Biochemist: A lone phenylalanine sits among aspartates and leucines on one face of our target, an elongation factor Tu-like protein from Propionibacteriales. The binder is a nanobody, numbered straight along its chain.

The target, possibly one domain of the protein, reads: MTSMGKFIFEIRDAFDPLDGYEGDVTLAGVRVDYDGDSLAVGDTLLVPVSGGRTVRSTVAQFPLTSFTDRDLRAISVVGVTAADVLIGSRAERATD

The starting nanobody reads: EVQLVESGGGLVQAGGSLRLSCVASGINVNRVAMAWYRQPPGNERDWVATIIKRVIFYADSVKGRFTVSRDNAKNTLYLQMNSLEPEDTATYYCWDGRRDIWGQGTLVTVSS

Modelled complex:
């Protein structure tokens, strides 16, 4: 209920967080569809993983600053490991 | 202490190519987000490209002409600039996104 819109993110790489950043994994890629409130720390991001499953992860940090391209995102999350993430897949903000 | 040192700038004809280098010390270029920016004479700094691990993003104005790469053994970030245009004239900077640290810049002048 706190968000009226979608956030869809195409994952182009997944790796252990860079030096000085939080989370279990950093997802690097681009925002491909967006409506409503921006993704925020604490939001749930649904991450496709191997085996045809989707894992609920929690946004912990945004390692990139506002200096980058408007659609470029690096999102550090808790609850999924780099090894399980499907590169090229799309993660979505959970609506509830 | 973190330092970023750009080099490789110079005068080049339109249509030509240059490769810029950014040698880093005090950080590992493979463990931080890094970017290239440029500042045309009399203007603000414009974003050129960002690299995070294997993911590279380019400004629309340089896409297809510029290529970012990295040599981890030399702790060096590169910007290969092809098909240069007079509008590419600027001082080029590399940037460490974690610590908000800039190099001194290297001047690129593209003559028509």
């Amino acid at each position: 209920m706190t968000s009226m819109g979608k956030f869809i993110f195409e994952i182009r790489d997944a790796f252990d967080p860079l030096d000085g950043y939080e989370g279990d994994v950093t997802l690097a890629g681009v925002r491909v569809d967006y409506d409503g409130d921006s993704l925020a720390v604490g939001d749930t991001l649904l991450v496709p993983v191997s085996g045809g499953r989707t894992v609920r992860s929690t946004v912990a940090q945004f390692p990139l600053t506002s200096f980058t391209d408007r659609d470029l995102r690096a999102i550090s999350v808790v609850g999924v490991t780099a090894a399980d993430v499907l590169i090229g897949s799309r993660a979505e903000r959970a609506t509830d | 202490e973190v330092q970023l040192v750009e080099s490789g700038g110079g005068l080049v004809q339109a249509g030509g190519s240059l490769r810029l280098s950014c040698v880093a010390s005090g950080i590992n270029v493979n463990r931080v987000a890094m970017a290239w920016y440029r500042q045309p004479p009399g203007n603000e700094r414009d974003w050129v490209a960002t690299i995070i691990k294997r993911v590279i993003f380019y400004a629309d104005s340089v896409k297809g002409r510029f290529t970012v790469s990295r040599d981890n053994a030399k702790n060096t970030l590169y910007l290969q600039m092809n098909s240069l245009e007079p509008e590419d004239t600027a001082t080029y900077y590399c940037w460490d996104g974690r610590r908000d640290i800039w190099g001194q810049g290297t001047l690129v002048t593209v003559s028509s």

Structural biologist: Every structure and binding outcome here comes from a model, and none is measured. I call the best design so far the template, and each mutant is made from it and compared with it.

Biochemist: Does I52V, in CDR2, make this a better binder?

Structural biologist: The starting design has no reliable pose, so I can't say what its Ile52 touches. The prediction is no, a worse one. The mutant's placement is also uncertain, which leaves the loss unexplained.

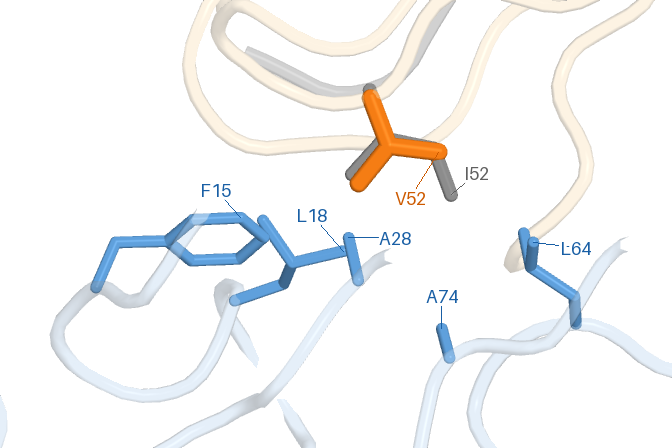
I52V near the target's Phe15, Leu18 and Ala28, with the old side chain gray, the new one orange and target residues blue. Each close-up shows one of several predicted models, with close polar atoms joined by dashes; only those that persist from model to model count as bonds in the text.

Biochemist: Could you check whether I52R, at that same unplaced isoleucine, gives the target a stronger partner?

Structural biologist: No, a weaker one is predicted. Arginine puts a long, charged side chain in place of a hydrophobic one, but without a trustworthy pose I can't tell what it meets.

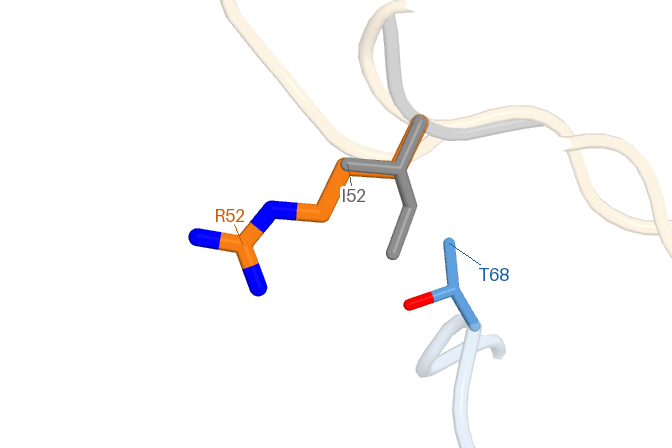
I52R near the target's Thr68, with the old binder laid onto the new pose.

Biochemist: Is A33S, in CDR1, an improvement or a regression?

Structural biologist: The binder's Ala33 has no dependable contacts either, and the change is a predicted regression. Serine adds only a hydroxyl, and the pose stays too uncertain to suggest why that hurts.

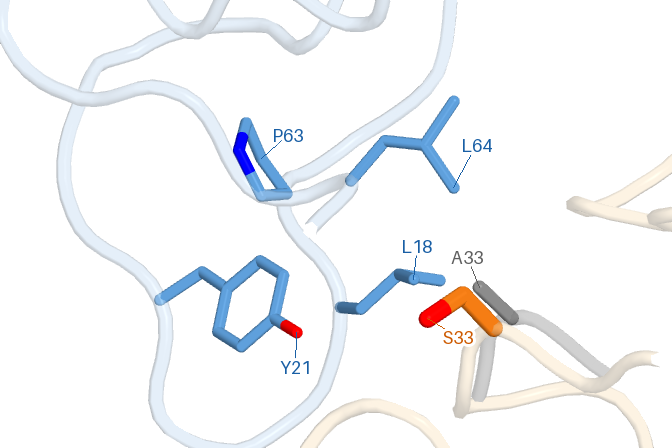
A33S with the target's Leu18, Tyr21, Pro63 and Leu64.

Biochemist: Back in CDR2, does F57L make a better binder?

Structural biologist: The partners of the binder's Phe57 are likewise unknown. No, the mutant is predicted to be about the same. Leucine does settle against the target's Val30 and Leu72, but that hydrophobic contact brings no clear gain, so we keep the starting design.

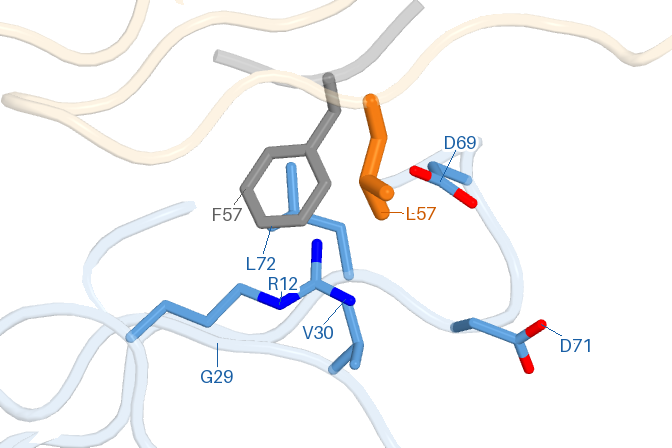
F57L with the target's Val30, Asp69 and Leu72.

Biochemist: Would F57S, at that same phenylalanine, give the target a stronger partner?

Structural biologist: Yes, a stronger one in the model, and it becomes the template. The binder's Ser57 rests against the target's Asp69 and hydrogen-bonds to it. A hydroxyl probably suits that carboxylate better than phenylalanine or leucine, whose side chains cannot donate such a bond.

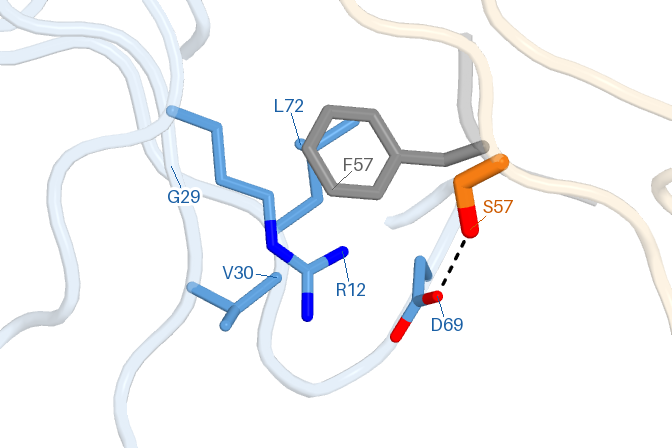
F57S with the target's Val30, Asp69 and Leu72.

Biochemist: In this template, the binder's Ile52 lies against the target's Phe15 and Leu18. Is I52S an improvement or a regression?

Structural biologist: A large predicted regression, and the pose becomes unreliable again. I infer that this hydrophobic patch needs nonpolar cover, which serine cannot give. That fits arginine's result, although valine's loss suggests that shape matters too.

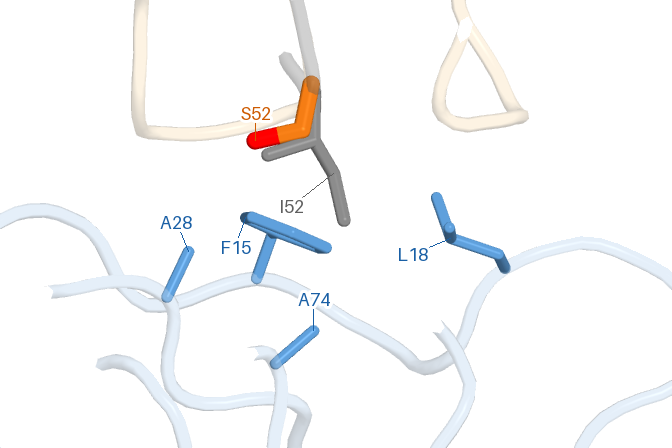
I52S with the target's Phe15, Leu18, Ala28 and Ala74, the variant laid onto the earlier design's pose.

Biochemist: Does R31I, in CDR1, make a better binder?

Structural biologist: The binder's Arg31 packs against the target's Asp19, forms a salt bridge with it and bonds to it backbone to backbone. It also hydrogen-bonds to the backbone of the target's Pro17. No, the prediction is a worse one, with no dependable pose. Isoleucine presumably lacks the reach and charge this acidic loop favors.

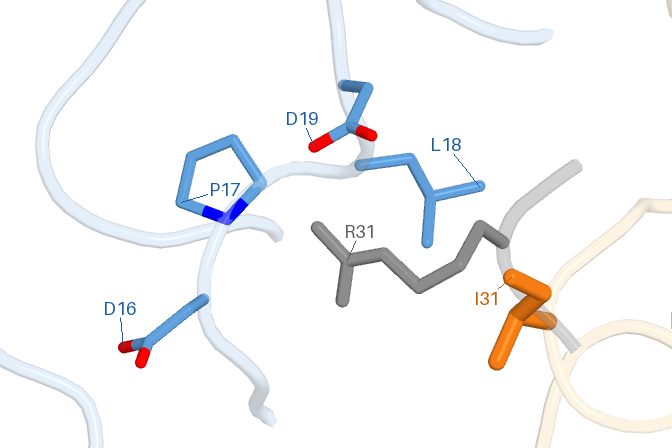
R31I with the target's Asp16, Pro17, Leu18 and Asp19.

Biochemist: The binder's Lys53, in CDR2, leans on the target's Phe15. Does K53G give the target a stronger partner?

Structural biologist: Yes, a stronger one is expected, and we carry it forward. Glycine only grazes the target's Asp13 and Phe15, while the binder's Arg31 gains a hydrogen bond to the backbone of the target's Asp16. Losing the side chain may let the nanobody's loops settle more comfortably.

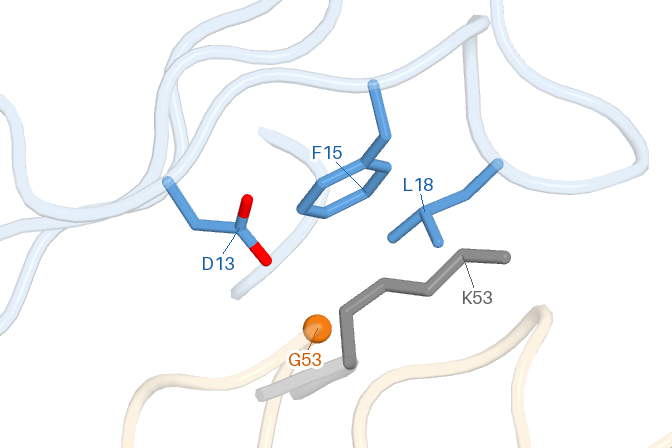
K53G with the target's Asp13, Phe15 and Leu18.

Biochemist: The binder's Thr50 sits against the target's Leu72. Is T50L an improvement or a regression?

Structural biologist: Neither; it performs on par in the model, so threonine stays. Leucine reaches the target's Leu64 as well as Leu72. The position seems to tolerate a larger hydrophobic group without rewarding it.

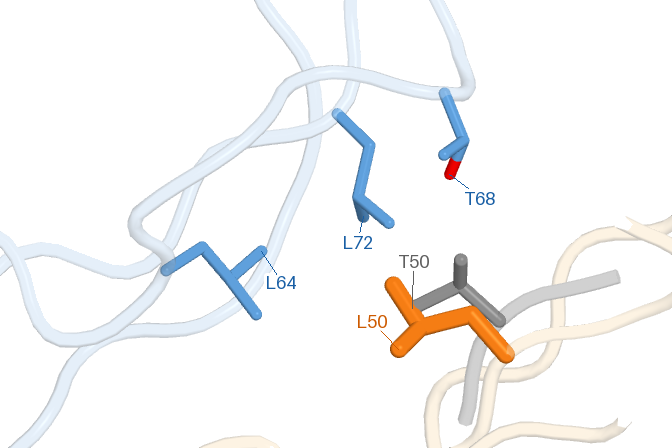
T50L with the target's Leu64, Thr68 and Leu72.

Biochemist: The binder's Val55, in CDR2, packs against the target's Arg12 and Ala28. Does V55I make a better binder?

Structural biologist: No, a worse one, as computed. Isoleucine keeps both contacts and adds the target's Leu72, so no lost contact explains it. Perhaps valine already fills the space and the extra carbon crowds it.

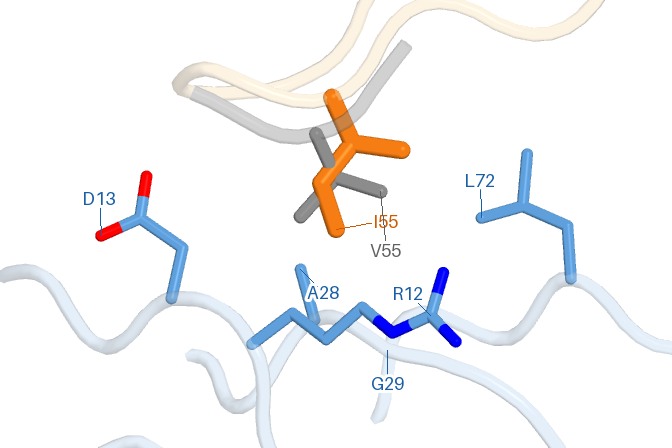
V55I with the target's Arg12, Ala28 and Leu72.

Biochemist: The binder's Arg31 now holds the target's Asp19 and the backbone of Asp16 and Pro17. Could you check whether R31G gives a stronger partner?

Structural biologist: No, a weaker one is predicted. Glycine merely brushes the target's Leu18 and Tyr21, and even the backbone bond to Asp19 disappears. Together with isoleucine, this suggests that a long, positive side chain helps anchor CDR1.

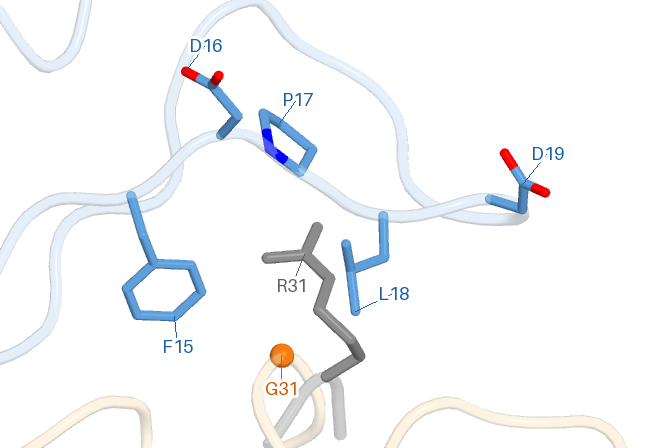
R31G with the target's Asp16, Pro17, Leu18 and Asp19.

Biochemist: In CDR3, the binder's Gly97 makes no lasting contact with the target. Is G97D an improvement or a regression?

Structural biologist: A predicted improvement, and the new template. The aspartate packs against the target's Leu64 and hydrogen-bonds to both the backbone and side chains of Thr65 and Ser66. A carboxylate can accept bonds from backbone amides and hydroxyls alike, which probably explains why it suits this loop despite the target's many acidic residues.

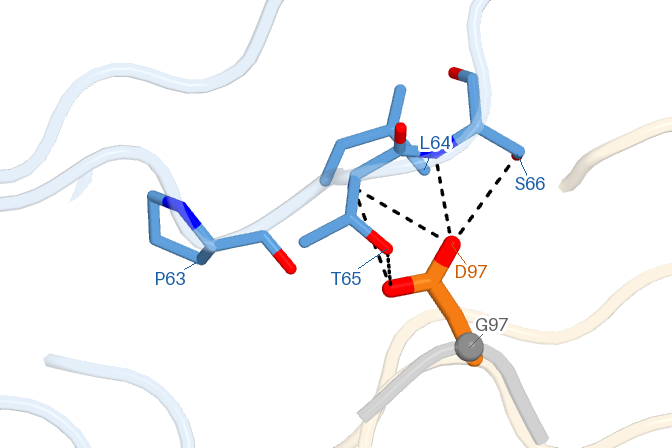
G97D with the target's Leu64, Thr65 and Ser66.

Biochemist: Do N28K, R54L and S57T together make a better binder?

Structural biologist: The binder's Asn28 just skims the target's Asp19. Its Arg54 packs against the target's Asp13, with a salt bridge and a backbone hydrogen bond, and its Ser57 bonds to the target's Asp69. No, the prediction is a worse one.

The binder's Lys28 finds no steady partner, and its Leu54 keeps the packing and backbone bond but loses the salt bridge. Its Thr57 keeps the bond to Asp69 and adds the target's Leu72, while its Arg98 gains a bond to the backbone of Asp19. The lost charge pair is a plausible cause, but no mutation is isolated.

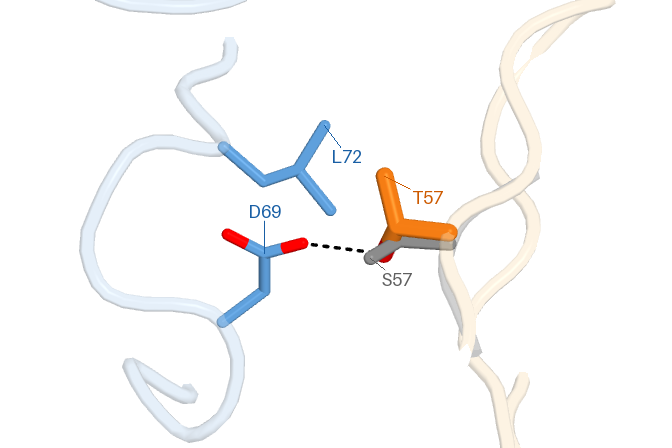
S57T with the target's Asp69 and Leu72.

Biochemist: Would N28S, G53E and S57N together give the target a stronger partner?

Structural biologist: Again the binder's Asn28 skims the target's Asp19 and its Ser57 bonds to Asp69, while its Gly53 grazes the target's Asp13 and Phe15. No, a much weaker one is predicted.

The binder's Ser28 has no stable contact, and its Asn57 keeps the bond to Asp69 while touching the target's Leu72. Its Glu53 packs on Phe15 but brings a negative charge close to Asp13. I suspect repulsion, perhaps with the crowding that lysine may also have caused, though the mutations can't be separated.

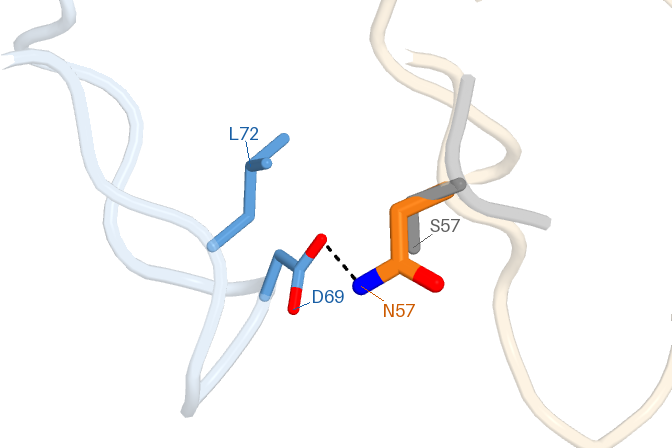
S57N with the target's Asp69 and Leu72.

Biochemist: Is the combination of N28D, R31K and I52V an improvement or a regression?

Structural biologist: In the template, the binder's Asn28 skims the target's Asp19, its Arg31 holds Asp16, Pro17 and Asp19, and its Ile52 rests on the target's Leu18. The model gives an improvement, and all three mutations are carried forward.

The binder's Asp28 makes no steady contact. Its Lys31 keeps the packing and backbone bond with Asp19, without the salt bridge or arginine's other bonds. Its Val52 lightly touches the target's Phe15, Leu18, Ala28, Leu72 and Ala74. These contacts don't explain the gain, and no single mutation can take credit. I52V alone fared worse in the starting design, so either its effect depends on context or the others outweigh it.

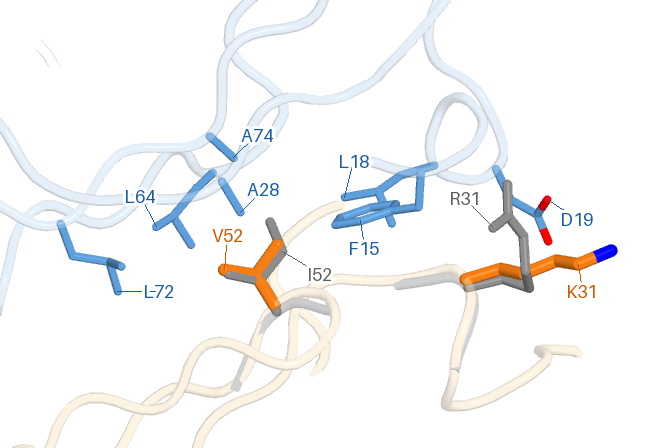
R31K and I52V with the target's Phe15, Leu18, Asp19, Ala28 and Leu72.

Biochemist: The binder's Val55 still packs against the target's Arg12 and Ala28. Does V55Y make a better binder?

Structural biologist: No, a worse one is predicted. Tyrosine hydrogen-bonds to the target's Arg12 and packs against it, Val30 and Leu72, but gives up Ala28, which the binder's Val52 now takes. As with isoleucine, added bulk seems to fit poorly even when it adds contacts.

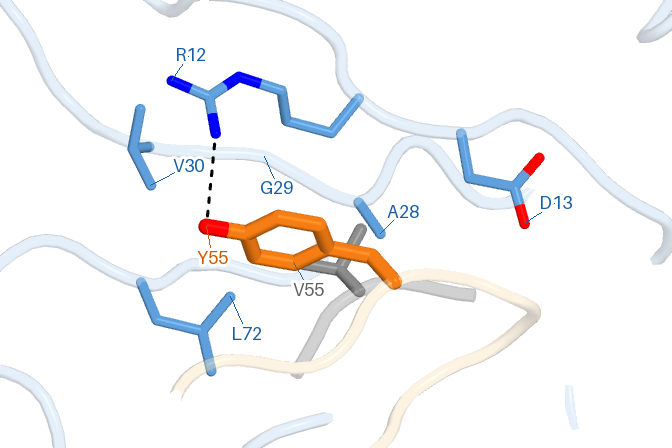
V55Y with the target's Arg12, Ala28, Val30 and Leu72.

Biochemist: Which design comes out best overall?

Structural biologist: The one carrying N28D, R31K, I52V, K53G, F57S and G97D. It is predicted to bind far better than the start, with a confidently modelled interface.

Its sequence is: EVQLVESGGGLVQAGGSLRLSCVASGIDVNKVAMAWYRQPPGNERDWVATIVGRVISYADSVKGRFTVSRDNAKNTLYLQMNSLEPEDTATYYCWDDRRDIWGQGTLVTVSS

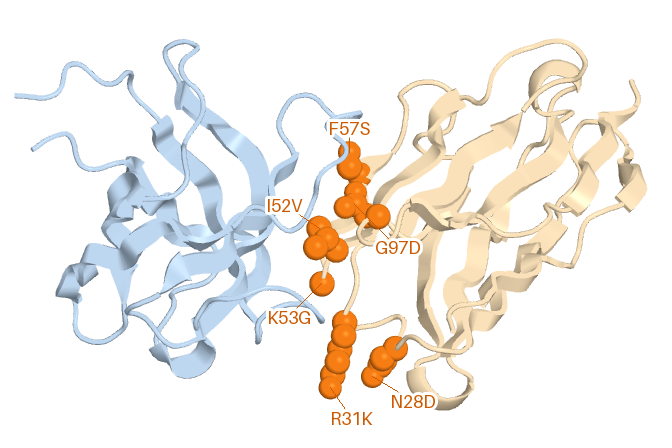
The final complex, with the target pale blue, the binder pale orange and the side chains that differ from the start as orange spheres.

Biochemist: So what does this target want from a binder?

Structural biologist: The predictions favor well-placed polar groups around a modest hydrophobic center. On the binder, they favor serine at 57 for the target's Asp69, aspartate at 97 for its Thr65 and Ser66, and lysine or arginine at 31 beside its Asp19. In CDR2 they favor a branched hydrophobic residue at 52, glycine at 53, and valine at 55 against the target's Arg12 and Ala28.

Among the unchanged binder residues, Arg54 meets the target's Asp13, and Thr50 covers its Leu64 and Leu72. Framework Trp47 contacts the target's Thr68 and Asp69, Trp95 rests on its Ser66, and Arg98 lies along its Asp19, Gly20 and Tyr21.

The predictions disfavor serine or arginine at binder position 52, isoleucine or glycine at 31, and extra bulk at 55. Less certainly, they argue against serine at 33 and against placing a negative charge or removing a positive one near the target's Asp13.